# Shaping a nanobody against YhbY

The target is the ribosome assembly RNA-binding protein YhbY from Gammaproteobacteria: MLSNPQVRHLRSLAHHLDAMLQTGDKGLTEAVQKEISIALSAHELIKVKLNAERDERAAMTDEIVAWQQCELVQSIGKTIVLYKHNSKAPKITLPKA

The starting nanobody, numbered sequentially along its chain: QVQLQESGGGLVQAGGSLRLSCAASGYSISRYVMGWYRQAPGKEREFVAAILRGGRTLYADSVKGRFTISRDNAKNTVYLQMNSLKPEDTAVYYCAALAESSTYPFYWGQGTQVTVSS

Co-folded model of the target and the binder:
């Protein structure tokens, strides 16, 4: 569970990230989900572009968060920012709540 | 405060079936993505199934065709029907609620043990 200070910290870090992944012509496939999982494990904080319209993007976001067990930090336009702590190989130090 | 209570776990022979229940209190489950996850000893917790706010269901490939997630909004309860169980399905099964806004927390139940004997 992320506190408000922790979310603000992650949003600040994410401001300078480029989208690491995006959905293609086939949308949110198992292959895309596996790519997201690898990226979250490696970086903890990633940006993903969802090439779909608003209602479909909301459904995709729910699907990603459920599959990945990650936190949605931010949603701006077609881009979402995802965070998942990697206890085996931490990358980001969060402020205290 | 959100509370989730799993039930229905137990010991079953391979090929058998179990039905897990997750009763929620403190909010309406129709406002959340509800999911089932499992963790075997020495492994990370993995996704099993979810039911999205609109009713669309998702399944891990390892359980497709054998497991069915459903919900009963009137009873504020989510179910996992597990058929054709295999020893590799042995795990602690957790119910989870993903908040209406995805910047809010995952709420987790305490888990229920499922053991599938060969």
């Amino acid at each position: 569970m992320l506190s408000n200070p922790q979310v603000r910290h992650l949003r600040s870090l994410a401001h300078h990230l480029d989208a690491m992944l995006q959905t293609g012509d086939k949308g949110l496939t198992e292959a895309v989900q596996k790519e997201i999982s690898i990226a979250l494990s490696a970086h903890e904080l990633i940006k993903v572009k969802l090439n779909a319209e608003r209602d479909e993007r909301a459904a995709m976001t729910d699907e990603i968060v459920a599959w990945q067990q990650c936190e949605l930090v931010q949603s701006i336009g077609k881009t979402i920012v995802l965070y998942k702590h990697n206890s085996k190989a931490p990358k980001i130090t969060l402020p205290k709540a | 405060q959100v509370q989730l209570q799993e039930s229905g776990g137990g010991l079953v022979q391979a090929g058998g079936s179990l039905r897990l229940s997750c009763a929620a209190s403190g909010y309406s489950i129709s406002r959340y993505v509800m999911g089932w996850y499992r963790q075997a000893p020495g492994k990370e917790r993995e996704f099993v199934a979810a039911i999205l706010r609109g009713g669309r269901t998702l399944y891990a490939d390892s359980v497709k065709g054998r497991f069915t997630i459903s919900r009963d909004n009137a009873k504020n309860t989510v179910y996992l029907q597990m058929n054709s169980l295999k020893p590799e399905d042995t795990a602690v099964y957790y119910c989870a609620a993903l908040a209406e806004s995805s910047t809010y927390p995952f709420y987790w139940g305490q888990g229920t043990q499922v053991t599938v004997s060969s």

All structures and binding outcomes here are computed predictions, and none has been measured in an assay.

## CDR3 and the target's N-terminal region

Trial 1 makes the swap P105R in the binder's CDR3, where proline packs against the target's M1. In the prediction, P105R appears to improve binding greatly, and it becomes the running best. Arginine keeps the M1 contact. Elsewhere, binder L52 shifts from target D62 to E63, L58 gains target W67, and Y104 gains target T61. Removing the rigid proline may let the loop, and with it the whole binder, settle more closely.

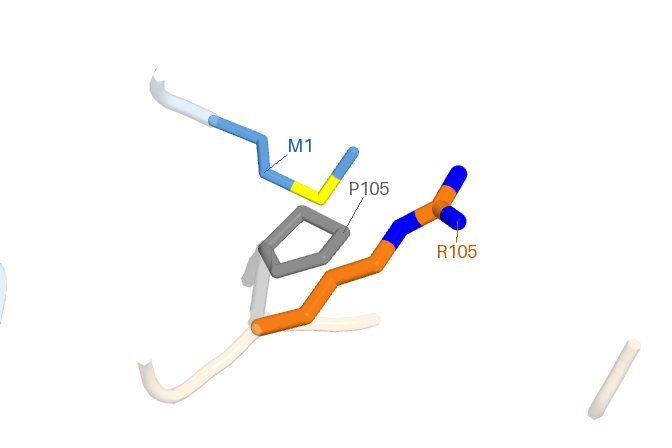
P105R beside target M1, with the old side chain gray, the new one orange and target residues blue. Here and below, any dashes link polar atoms that lie close in one sampled model; the description keeps to bonds found in a majority of the models.

Trial 2 combines L58I/S102E/T103F. In CDR2, L58 rests on target E63 and W67, while S102 and T103 in CDR3 only graze target L72. With these swaps, predicted affinity stays about the same, so none is kept. F103 reaches target R11, I58 loses W67, and E102 still only grazes L72. The gain and loss may cancel, or both may be unimportant.

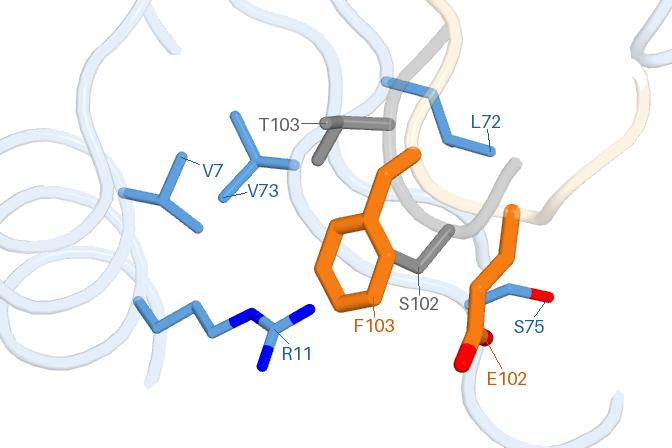
T103F and S102E with target V7, R11, L72, V73 and S75.

## Along the target helix around D62 and A66

Trial 3 tests Y59F/L98S/Y104P. Binder Y59 brushes target W67, and L98 packs on the helix at V65 and A66. Y104 lies against target T61, D62, V65 and L72 and hydrogen-bonds to D62. The variant is predicted to bind far less strongly than the running best, and no reliable binding arrangement emerges. Losing two large side chains that cover the helix is a plausible cause, though their separate effects are unknown.

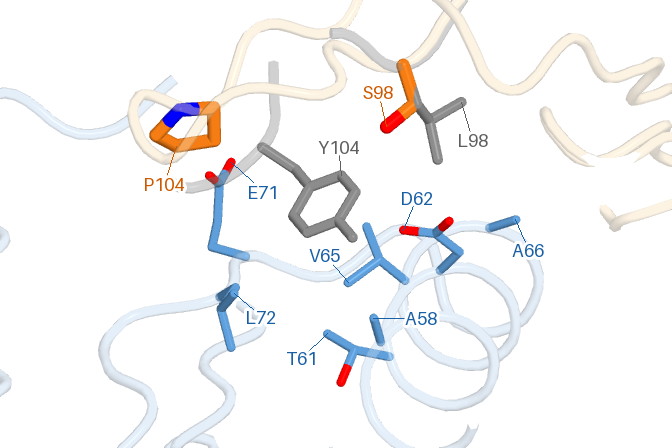
Y104P and L98S, laid onto the earlier design's pose, near target T61, D62, V65, A66 and L72.

Trial 4 makes R53E/Y104I/F106L. Binder R53 forms a salt bridge with target D62, Y104 also holds D62 and its neighbours, and F106 packs on target V65 and Q69. The computation places this variant far below the running best, again without a dependable pose. Glutamate would put a negative charge beside D62, and two aromatic rings are gone, so any of the swaps could contribute.

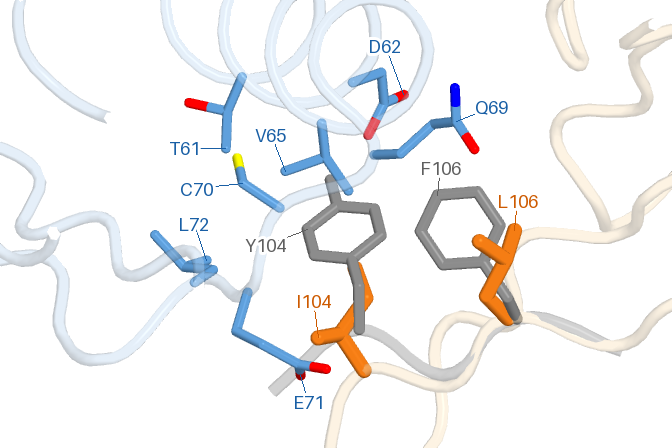
Y104I and F106L, laid onto the earlier design's pose, near target T61, D62, V65, Q69 and L72.

Trial 5 tries I29V/L58N/L98I. I29 in CDR1 has no lasting target contact, L58 touches target E63 and W67, and L98 touches V65 and A66. When you put these into the binder, expected affinity roughly holds, and the running best is unchanged. V29 stays clear of the target, N58 loses W67 but hydrogen-bonds to E63, and I98 keeps only A66. Position 58 seems able to accept a polar side chain.

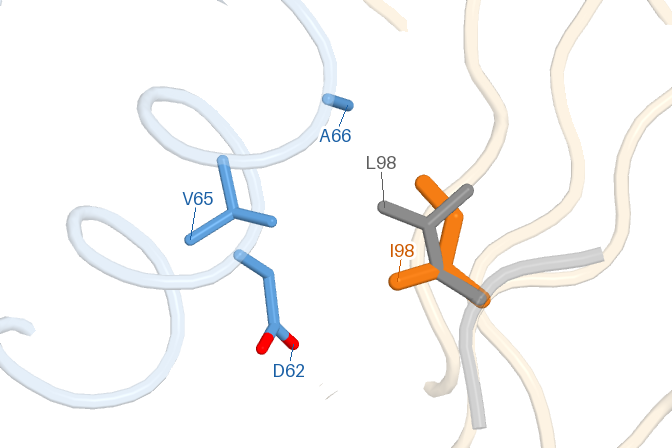
L98I near target D62, V65 and A66.

Trial 6 is V33I, at a CDR1 position that packs against target D62. Our model suggests that V33I enhances recognition of the target, and it joins the running best. Isoleucine touches the same residue, so its extra methylene may simply fill the space against the helix better.

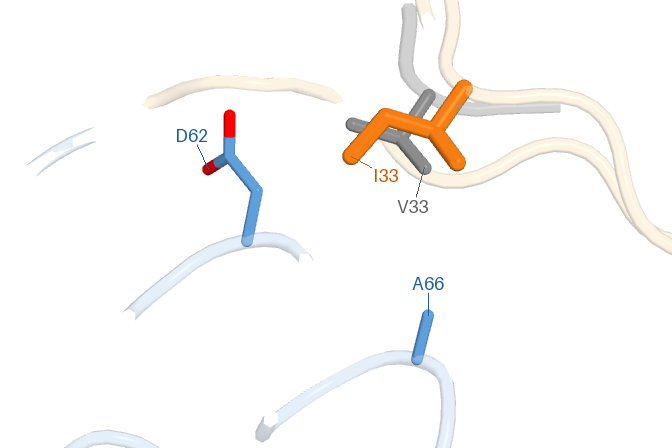
V33I near target D62 and A66.

Trial 7 makes L98Y, replacing the leucine that sits on target V65 and A66. The swap appears to impair predicted binding severely. Tyrosine touches only V65. Binder E44 gains a salt bridge to target K88, and L52 regains D62. However, binder R56 loses its salt bridge to target E56, L58 loses W67, and Y104 loses T61. The ring is probably too bulky here and shifts the binder on the helix.

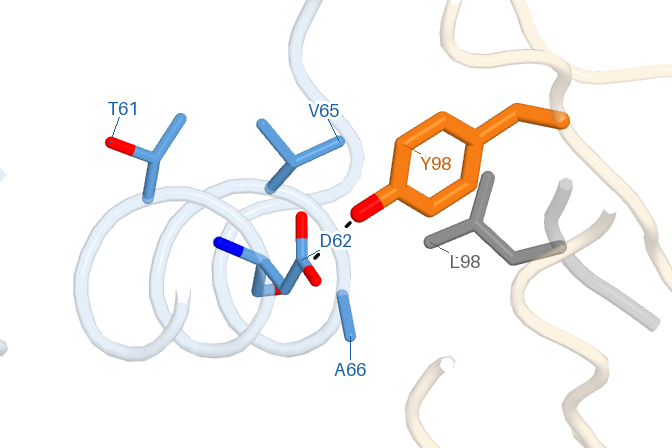
L98Y near target T61, D62, V65 and A66.

Trial 8 tests T103Q, where threonine now has no persistent contact with the target. With glutamine here, modelled affinity stays about where it is, and the swap is set aside. The longer side chain skims target L2, V7, E71 and L72, apparently too lightly to matter.

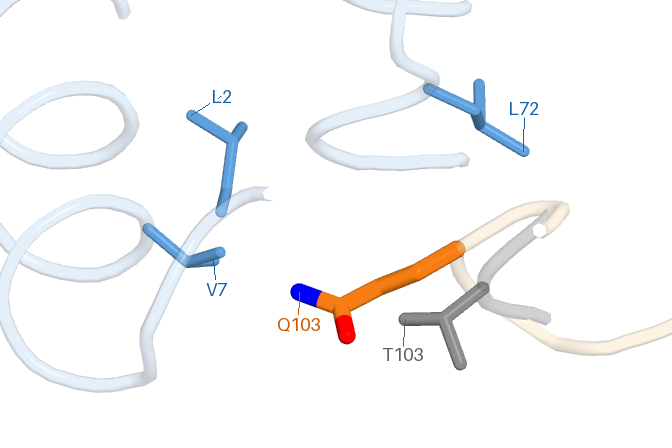
T103Q near target L2, V7 and L72.

Trial 9 pairs L58M/L98Q, changing the leucines on target E63 and W67 and on V65 and A66, respectively. This variant is expected to bind much more weakly than the running best. M58 keeps both partners, but Q98 touches only A66, and binder F106 loses V65. As with L98Y, the binder gains the salt bridge to target K88 and loses the one to E56. A polar amide on a nonpolar patch makes L98Q the likelier cause, although it is not tested alone.

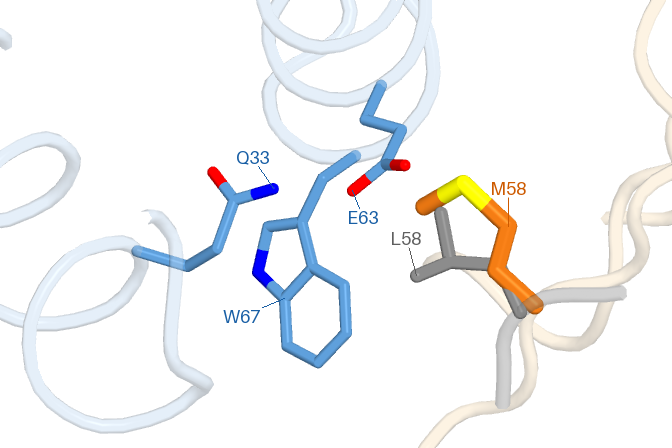
L58M near target Q33, E63 and W67.

## CDR2 and the middle of CDR3

Trial 10 is A99L, at a CDR3 alanine with no regular target contact. The calculation puts it about level with the running best, and it is not adopted. Leucine also finds no partner, which probably explains the lack of effect.

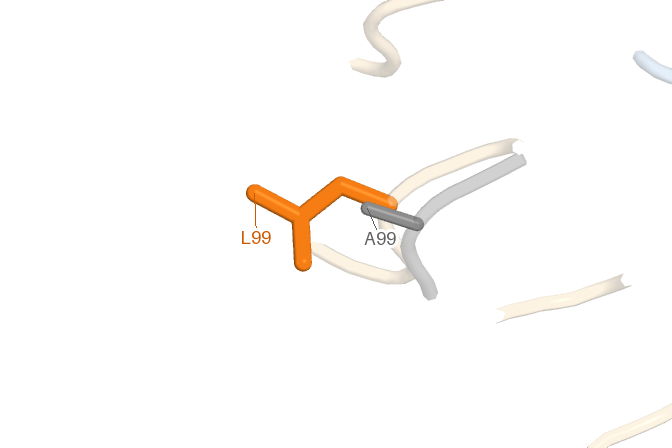
A99L, with no target residue close enough to draw.

Trial 11 tests Y59F alone, where tyrosine lightly touches target E30 and W67. When the hydroxyl is removed, predicted affinity changes little, and tyrosine stays. F59 still brushes W67. This suggests that the changes at 98 and 104 lie behind the loss in trial 3.

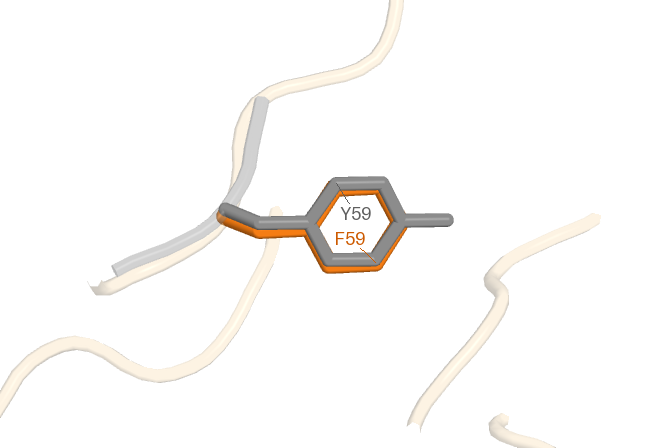
Y59F, with no target residue close enough to draw.

Trial 12 makes L58A, trimming the side chain that lies on target E63 and W67. Our model suggests that this has little effect on recognition, so the running best stands. Alanine keeps E63 and loses W67, implying that this contact with W67 is dispensable.

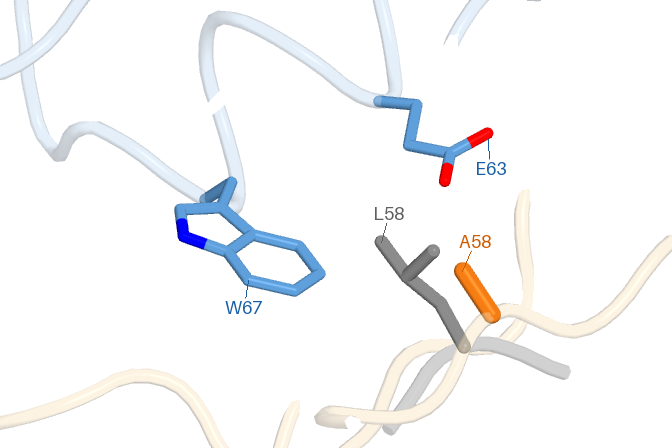
L58A near target E63 and W67.

Trial 13 combines L58V/A99L/T103Q. L58 packs on target E63 and W67, while A99 and T103 have no stable partners. Together the swaps appear to improve modelled binding, and all three are carried forward. V58 keeps both contacts, L99 remains free, and Q103 now hydrogen-bonds to the backbone of target L2. Neither A99L nor T103Q helps alone, so the gain may come from valine or from a combination that positions the glutamine better.

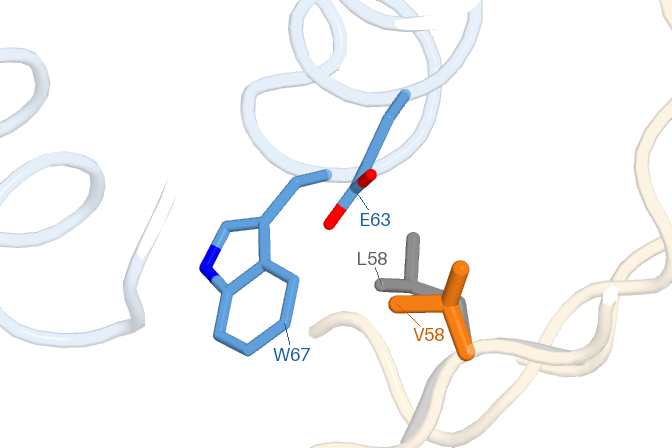
L58V near target E63 and W67.

Trial 14 tries S101T, at a CDR3 serine that makes no sustained target contact. After this swap, affinity is expected to stay much the same, and serine is retained. Threonine likewise engages nothing on the target.

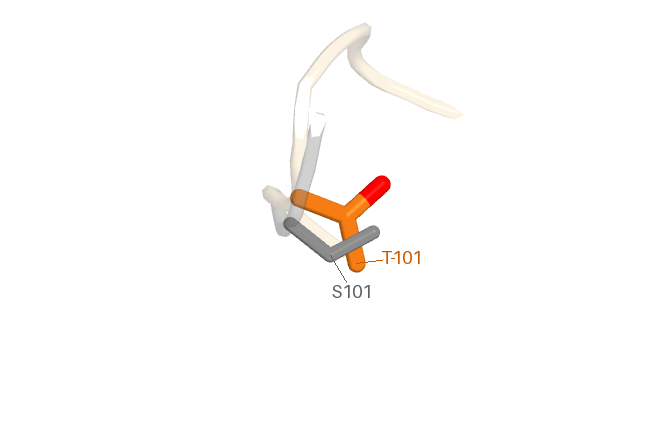
S101T, with no target residue close enough to draw.

## CDR3 between the helix and the N-terminus

Trial 15 makes L98I/S102G. L98 now packs only on target A66, and S102 has no consistent contact. The variant is predicted to bind more strongly and becomes the running best. I98 still touches A66 and G102 touches nothing, so the contacts do not explain the gain. Isoleucine may fit better, or glycine may ease a turn in the loop, but neither swap is isolated.

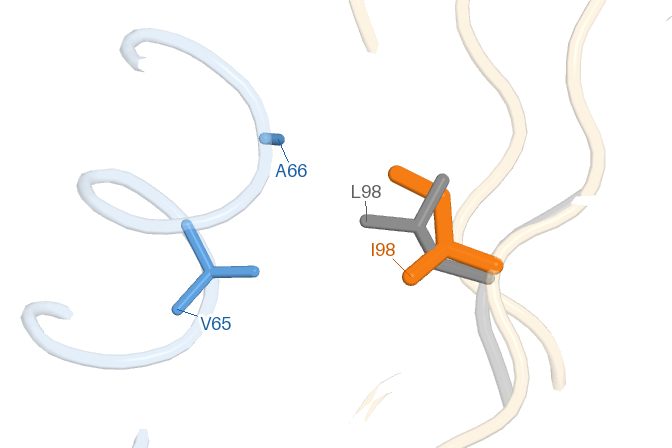
L98I near target V65 and A66.

Trial 16 tests Y59R/Y104K/R105Q. Y59 grazes target W67, Y104 spans T61, D62, V65 and L72, and R105 packs on M1. The prediction ranks the variant far below the running best. R59 and Q105 keep their predecessors' contacts. K104 forms a salt bridge with D62 and retains V65 and L72, but loses T61.

Binder Q103 gains target V7, while R56 loses target E56, V58 loses W67, and binder D61 loses its backbone hydrogen bond to target E30. Lysine probably cannot replace the ring's broad packing, though the other swaps may share the cost.

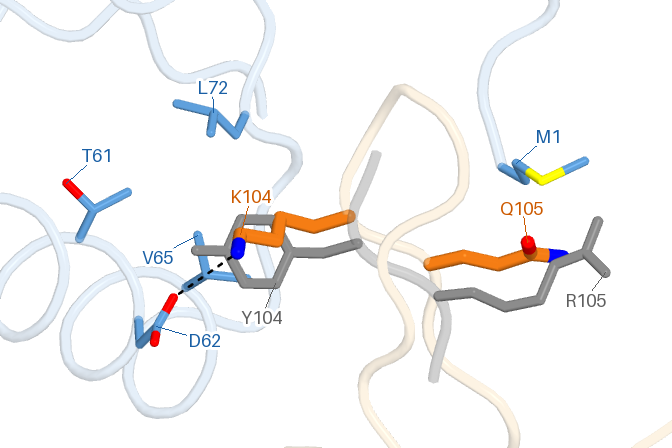
Y104K and R105Q near target M1, T61, D62, V65 and L72.

## What YhbY wants from a binder

The overall best design comes from trial 15 and carries V33I/L58V/L98I/A99L/S102G/T103Q/P105R. It is predicted to bind far better than the starting nanobody, with a confidently modelled interface.

Its sequence is: QVQLQESGGGLVQAGGSLRLSCAASGYSISRYIMGWYRQAPGKEREFVAAILRGGRTVYADSVKGRFTISRDNAKNTVYLQMNSLKPEDTAVYYCAAILESGQYRFYWGQGTQVTVSS

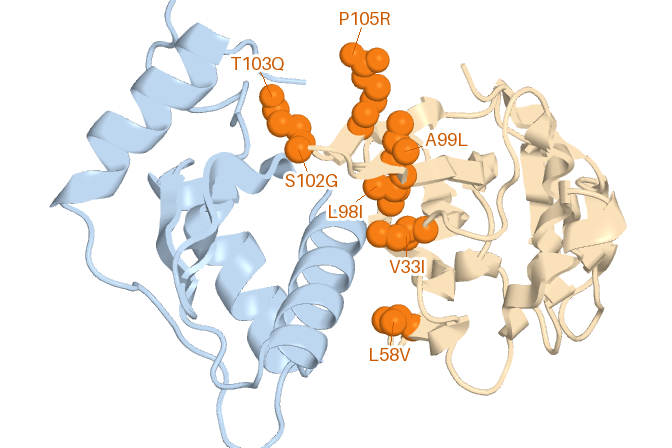
The final complex, with the target pale blue, the binder pale orange and side chains that differ from the start as orange spheres.

The predictions favor a binder that covers the target's helix from T61 to W67. Against its nonpolar V65 and A66, they favor leucine or isoleucine at binder position 98, supported by Y104 and F106. Isoleucine is preferred to valine at 33. The binder's R53 and R56 complement the acidic target residues D62, E56 and E63. Framework residues Y37, R45 and F47 hold the target's A66, W67 and Q69 region, although no trial varies them.

At the target's N-terminus, arginine at binder position 105 is strongly favored over proline, and Q103 can hydrogen-bond to the backbone of L2. Position 58 accepts several small or medium side chains, and positions 99, 101 and 102 make little direct contact.

The predictions argue against a bulky ring at 98 and, on evidence from combined swaps, against a polar residue there, an acid at 53, or any of the tested replacements for Y104. In these models, a new salt bridge does not make up for disturbed packing on the helix.